# Tuning a minibinder against an archaeal SET domain

The binder covers a mixed surface on this archaeal SET domain protein: a methionine- and isoleucine-rich loop, flanked by basic residues, plus a neighboring helix and strand. All structures and effects here come from computer modelling, and none has been measured.

Target: MNIVIKNIGKKGKGVFAGKNFRKGKTILKIKHNNLLSEKEASSVSYHYQNHMSYVGSNKYSIMKSPERYINHSCDPNSYFKHANIYNEQLISIKPIKKGQEITCDYTIDSNPADIWMMKCRCGSKNCRKIIKPGFKKLKGKIQKGYIKYAPPWNKI

Starting binder: MTIEKLEEFLEQFPEFKEIFKDVPLEKLAKLATPASSRSEPSGRRPEARKYLTEEQIESLRDMLEEILESGLGDDFN

Modelled complex:
Amino acid sequence: MNIVIKNIGKKGKGVFAGKNFRKGKTILKIKHNNLLSEKEASSVSYHYQNHMSYVGSNKYSIMKSPERYINHSCDPNSYFKHANIYNEQLISIKPIKKGQEITCDYTIDSNPADIWMMKCRCGSKNCRKIIKPGFKKLKGKIQKGYIKYAPPWNKI
Amino acid sequence: MTIEKLEEFLEQFPEFKEIFKDVPLEKLAKLATPASSRSEPSGRRPEARKYLTEEQIESLRDMLEEILESGLGDDFN
Repeated sequence: MNIVIKNIGKKGKGVFAGKNFRKGKTILKIKHNNLLSEKEASSVSYHYQNHMSYVGSNKYSIMKSPERYINHSCDPNSYFKHANIYNEQLISIKPIKKGQEITCDYTIDSNPADIWMMKCRCGSKNCRKIIKPGFKKLKGKIQKGYIKYAPPWNKI
Repeated sequence: MTIEKLEEFLEQFPEFKEIFKDVPLEKLAKLATPASSRSEPSGRRPEARKYLTEEQIESLRDMLEEILESGLGDDFN
């Protein structure tokens, strides 16, 4: 259909395009039925914490398949558009061919108050090598290139 | 991160050992585990502020960055 989940080596999964997408197309519609406060989110096991997405207003949602398997790239082809705390879309930011991996930049819609860091091996020309929350902490050139994709809590 | 690897790290960086001396090693090992860049879903961990002081939170951020820069984080993938 729109996407296919595949194993991508020894430790993980990825989400791949099941058809071609032009720029600006909705790939997934995501509804958040059970929102968690920061306190509630911090109290669940790390398994669930590793699957959470910040949705604004100090609320978190446990991501479901397939969106939970969308990997990071420092040169992404998609972004998460946050219409409100209940409704999110995955939208292409450039053409995506069938069979290509669908990726986002996790920092763009991060909660800057969160504590996580990852080593990035996305292989892009401008790979940041270490990614962490805080869109406004990125270099100004990067912010300028992605500001139109940032959610309300990371626009200023 | 295993407790053994955390202990090895803390021996190299005694400033972190002192800051977190009142935090059980098992809890600290979970908090100090970097997220995977591939193979694991989402690295978005909400911060569990009820367990740590603000100084410890800032030190945890520094500690995570040091772990990733030193290459110890590669062992969690």

Initially, binder Ile57, Leu60, Leu64 and Leu68 cover the target patch formed by Ile115, Met117, Met118 and Ile130. Binder Glu65 pairs with target Lys132, and binder Asp74 with target Lys119 and Arg121. Each variant is made from, and compared with, the best design so far, called the parent sequence.

## 1. A48T/L64P

With A48T/L64P, predicted binding is diminished. Binder Ala48 has no steady contact, while Leu64 rests against target Met117. The variant cannot be placed reliably, but proline in a helix could plausibly disrupt that packing. Both swaps are dropped.

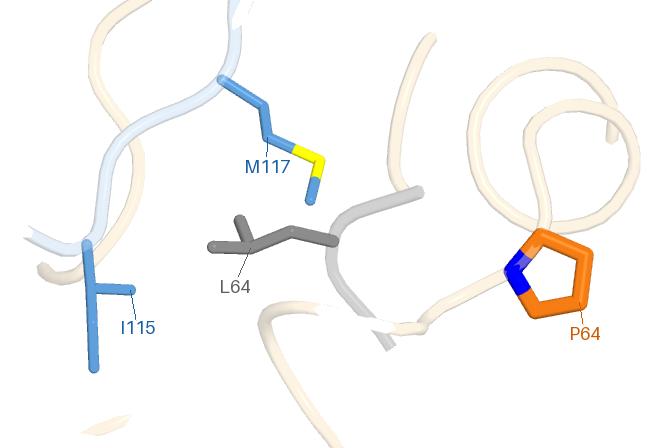
L64P overlaid on the parent's pose near Ile115 and Met117, with the old side chain gray, the new one orange and target residues blue. Dashes in these pictures mark polar contacts in a single prediction; the description keeps to bonds found in a majority of the models.

## 2. R44K/L68I

The R44K/L68I change decreases the binder's predicted affinity. Binder Arg44 only grazes target Gln49 and Asn50, whereas Leu68 nestles against target Met117, Met118 and Ile130. Isoleucine's branching might fit poorly there, but the new pose is uncertain and either swap could be responsible. Neither stays.

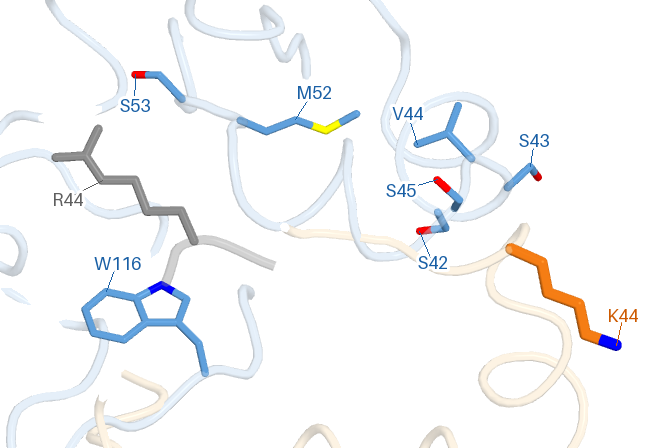
R44K overlaid on the parent's pose, with target Ser42, Met52 and Trp116.

## 3. S39Q/F76D

Predicted affinity for S39Q/F76D stays about the same. Neither binder Ser39 nor Phe76 holds a steady contact, which may explain the tolerance, though the variant's placement is unclear. The parent sequence remains.

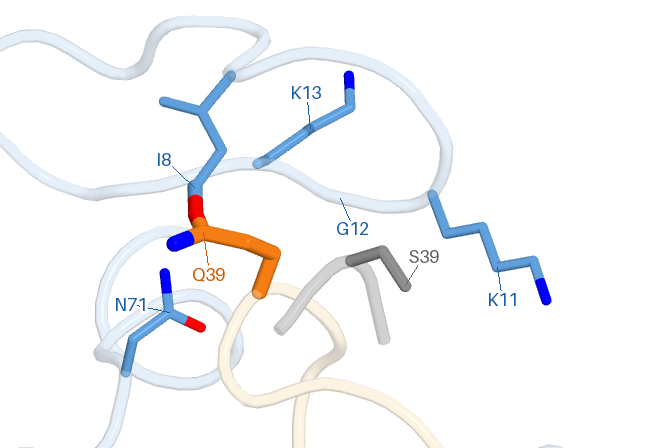
S39Q with target Lys11, Lys13 and Asn71.

## 4. E40R/L60I

Given E40R/L60I, the binder is expected to bind less strongly. Binder Glu40 has no stable partner, and Leu60 leans on target Ile115. Isoleucine suits helices less well than leucine, but without a dependable pose the cause stays open. The pair is discarded.

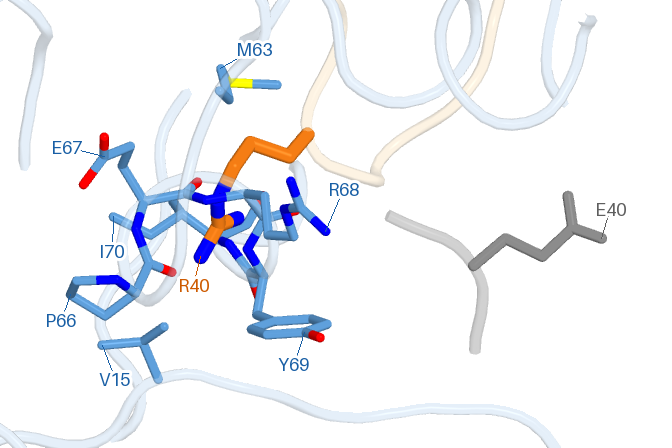
E40R overlaid on the parent's pose, with target Met63, Glu67 and Arg68.

## 5. K30V/R61H

The K30V/R61H binder is predicted to underperform the parent sequence. Binder Lys30 just brushes target Tyr46, while Arg61 hydrogen-bonds to the backbone of target Ala113 and lies against Ile115. Histidine may be too short for both jobs, although no clear pose emerges. Neither swap is kept.

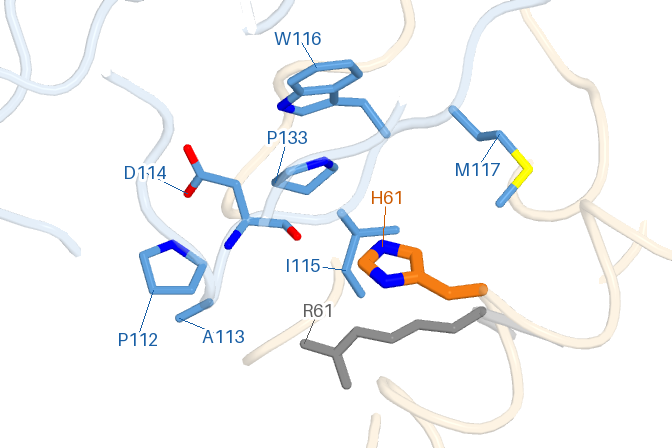
R61H with target Ala113, Asp114 and Ile115.

## 6. S37E/S42G

In the model, S37E/S42G makes little difference to binding. Binder Ser37 skims target Asn71 and Met118, and binder Ser42 hydrogen-bonds to the backbone of target Met52. The variant's pose is too uncertain to show what replaces these contacts. The parent sequence stands.

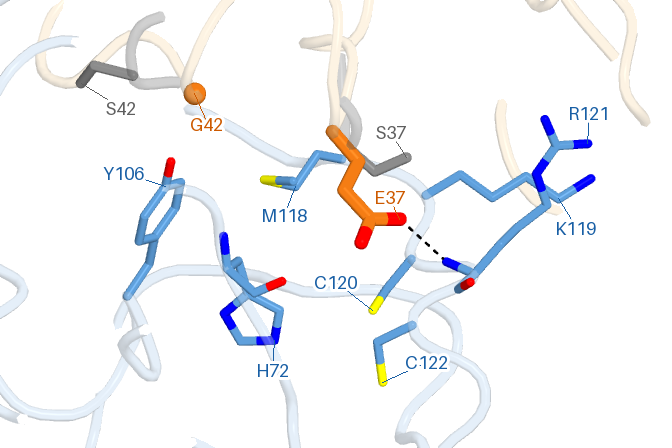
S37E and S42G with target Tyr106, Met118 and Arg121.

## 7. R61S

R61S alone diminishes predicted binding. No reliable pose results, but serine probably cannot match binder Arg61's reach to target Ala113 and Ile115, consistent with the histidine variant. Arginine stays.

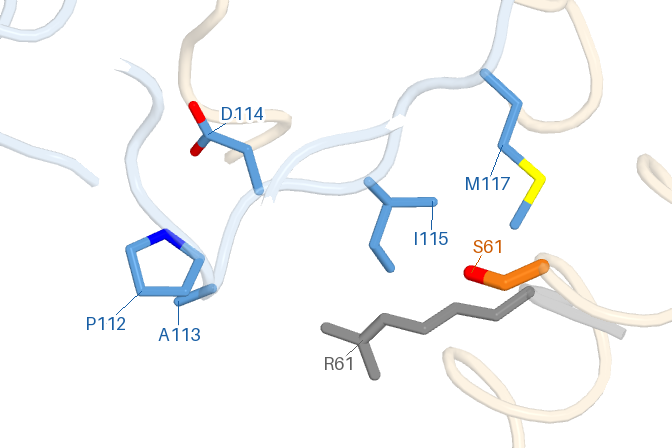
R61S overlaid on the parent's pose, with target Ala113 and Ile115.

## 8. R44K

By itself, R44K lowers computed affinity, so it could account for variant 2's decline. Lysine keeps the charge but offers fewer hydrogen-bond donors. Still, binder Arg44's faint contacts with target Gln49 and Asn50 do not explain the loss, and the variant's position is unresolved. The swap is dropped.

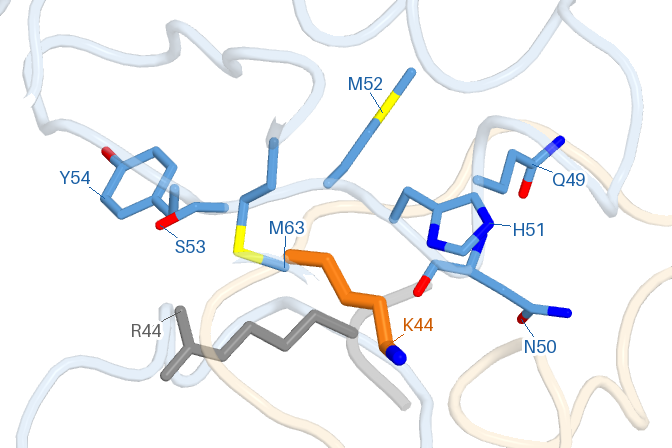
R44K overlaid on the parent's pose, with target Gln49, Asn50 and Met52.

## 9. R44K/N77F

Predicted affinity for R44K/N77F goes down. The binder's terminal Asn77 has no lasting contact, and the model cannot settle on a pose for the variant. Phenylalanine there evidently fails to rescue R44K, and neither is retained.

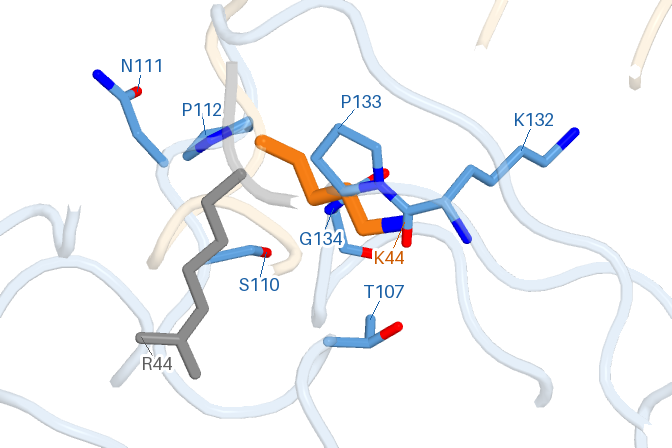
R44K overlaid on the parent's pose, with target Asn111, Pro112 and Lys132.

## 10. E40R/S42G

With E40R/S42G, the binder is expected to bind more strongly. The pose shifts, and binder position 40, previously unengaged, now lays an arginine against target Met63, Phe80 and Tyr106. It also hydrogen-bonds to target Ser53 and forms salt bridges with Glu88 and Asp109. Binder Gly42 bonds to target Met52 backbone to backbone, while binder Leu60 loses target Ile115.

Neither swap helped in its earlier pairing, so perhaps glycine's flexibility lets arginine reach this partly aromatic, partly acidic site. This becomes the parent sequence.

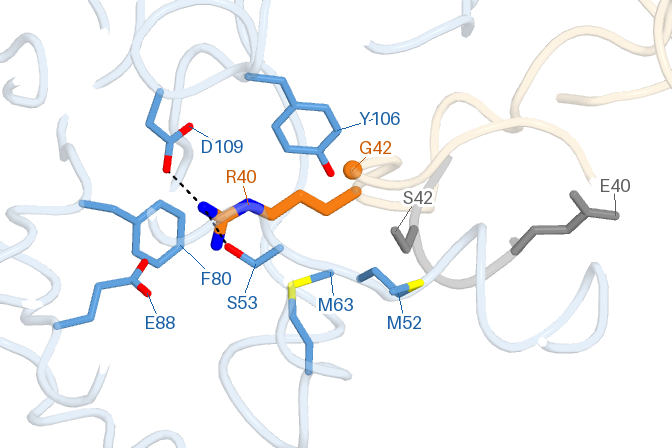
E40R and S42G, with the old binder overlaid on the new pose, near target Met52, Phe80, Glu88 and Asp109.

## 11. A48E/N77R

The A48E/N77R binder is predicted to fall far behind the parent sequence. Binder Ala48 sits lightly by target Ile115, and binder Asn77 by target Lys119 and Arg121. Glutamate beside a hydrophobic residue or arginine beside positive charges could each hurt, but there is no trustworthy pose to check. Both are rejected.

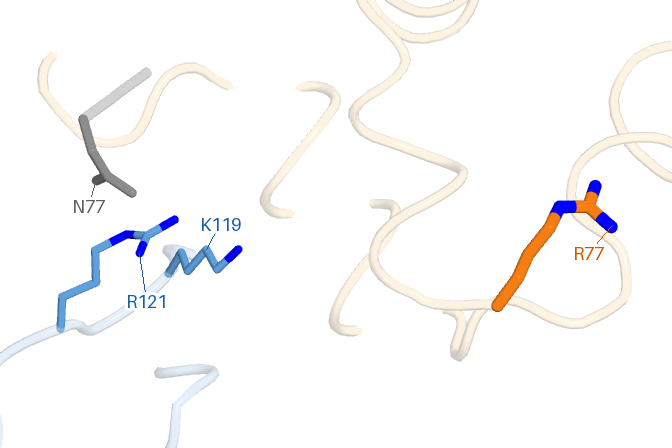
N77R overlaid on the parent's pose, with target Lys119 and Arg121.

## 12. G43S

G43S makes modelled binding far better. Binder Gly43 only brushed its surroundings, whereas serine makes a backbone hydrogen bond with target Met52, packs against Tyr60 and hydrogen-bonds to Asp114. Binder Arg44 also trades target Glu38 for packing on Ile115. A small hydroxyl side chain seems to bridge the target's strand and loop while steadying the binder's own loop. The swap carries forward.

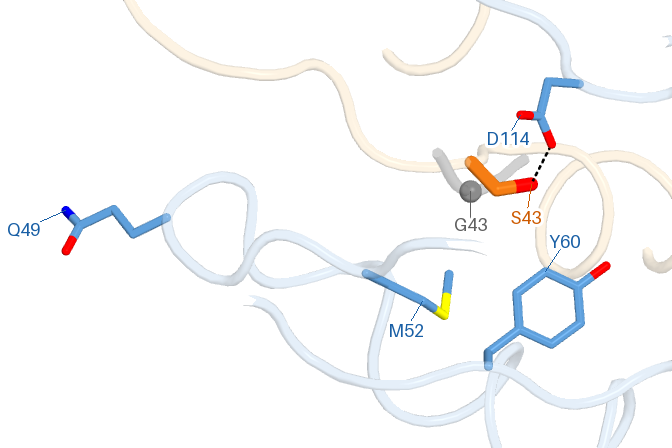
G43S with target Gln49, Met52, Tyr60 and Asp114.

## 13. S37E/S39Q

S37E/S39Q enhances predicted binding. Binder Ser37 made only glancing contacts, but glutamate forms a salt bridge with target Arg121. Binder position 39 remains peripheral, with glutamine grazing target Tyr106. Binder Arg40 gives up its salt bridge to target Glu88 and bonds to the backbone of Glu67.

The new charge pair is the likelier contributor, though it is not isolated. Both swaps appeared in neutral variants earlier, so the remodelled loop may matter. Both join the parent sequence.

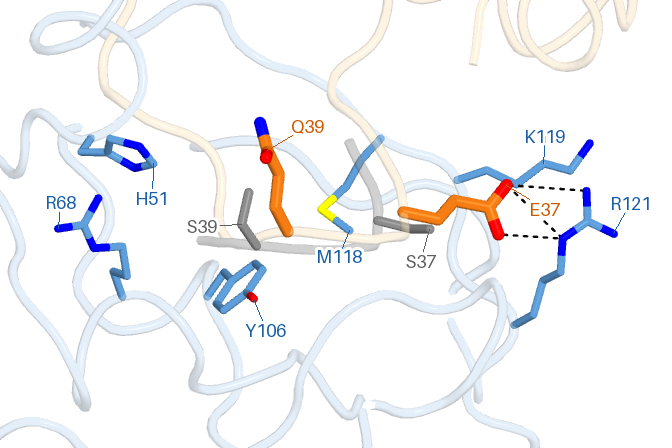
S37E and S39Q with target Tyr106, Lys119 and Arg121.

## 14. R38A/R44V

The R38A/R44V change sharply decreases predicted affinity. At binder position 38, alanine keeps arginine's contact with target Lys11 but loses Gly12. Binder Arg44 packed against target Ile115 and Trp116, with its backbone bonded to Asp114, whereas valine rests on target Tyr60. Binder Arg45 also loses its salt bridge to target Glu38. Short, branched valine may unseat this helix, but both swaps are suspects and both are dropped.

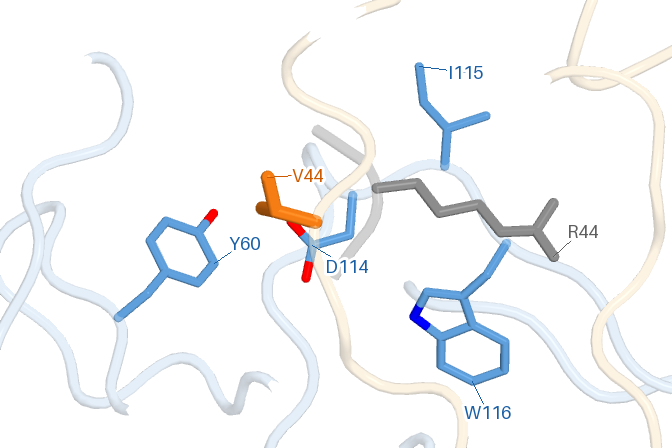
R44V with target Tyr60, Asp114, Ile115 and Trp116.

## 15. R38G

Predicted affinity for R38G is roughly unchanged. Binder Arg38's packing on target Lys11 and Gly12 gives way to hydrogen bonds from the glycine backbone to target Lys13 and Asn71. Other contacts reshuffle, apparently balancing out. This side chain looks dispensable, which points tentatively to R44V in variant 14. The parent sequence is unchanged.

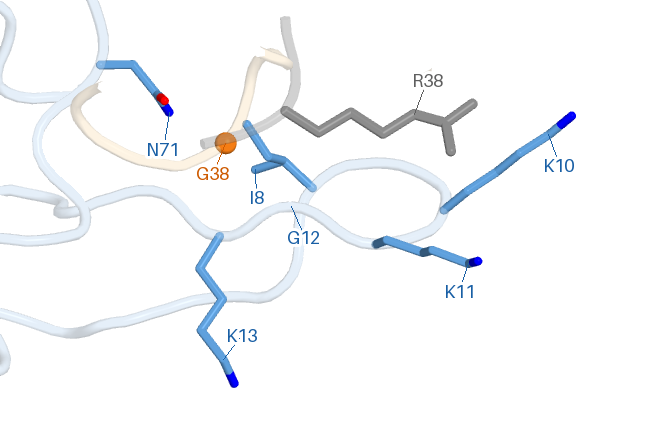
R38G with target Lys11, Gly12, Lys13 and Asn71.

## 16. S43A/E65L

Carrying S43A/E65L, the binder is expected to bind far less strongly. Binder Ala43 keeps the backbone bond to target Met52 and the contact with Tyr60, but lacks serine's hydrogen bond to Asp114. Binder Leu65 still touches target Met117 and adds Ile130, but forfeits glutamate's salt bridge to Lys132. Extra hydrophobic contact seemingly cannot replace these polar links, though their separate costs are unknown. Neither swap is kept.

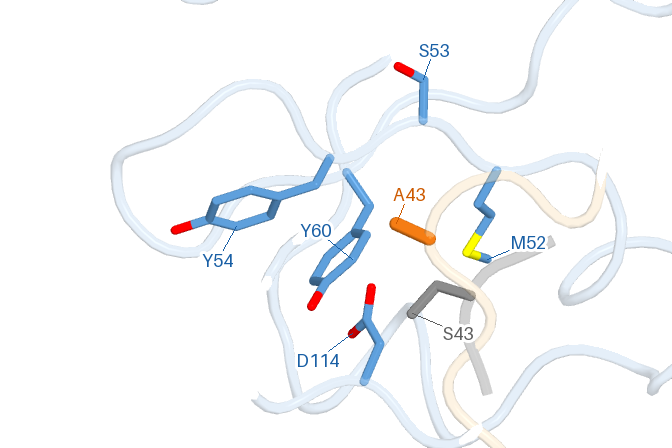
S43A with target Met52, Tyr60 and Asp114.

## What this target wants

The best design carries S37E/S39Q/E40R/S42G/G43S. Its modelled interface is confident, and its predicted binding is far better than the starting binder's.

Best design: MTIEKLEEFLEQFPEFKEIFKDVPLEKLAKLATPASERQRPGSRRPEARKYLTEEQIESLRDMLEEILESGLGDDFN

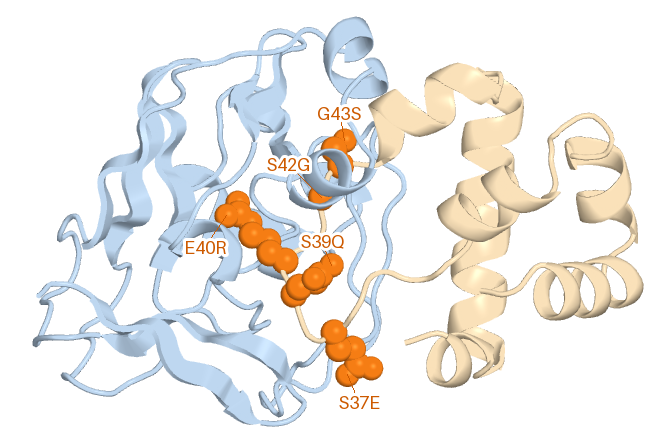
The whole final complex, with the target pale blue, the binder pale orange and side chains that differ from the start as orange spheres.

The predictions favor a binder loop fitted closely to the target. The clearest gain is binder Ser43, small and polar, linking target Met52, Tyr60 and Asp114. Alongside it, they favor binder Arg40 against target Met63, Phe80 and Tyr106, paired with flexible Gly42, and an acidic residue at binder position 37 facing target Arg121. Binder position 38 tolerates glycine.

In the helices, the predictions favor keeping the long binder arginines at 44 and 61 against target Ile115, and leucines at 64 and 68 on the patch around target Met117. Acidic binder Glu65 and Asp74 complement the basic rim, while binder Arg45 and Arg49 pair with target Glu38.

They argue against shortening binder Arg44 or Arg61, even to lysine at 44. On the evidence of paired swaps only, they also disfavor proline at binder position 64, new charges at 48 and 77, and hydrophobic replacements at 43 and 65.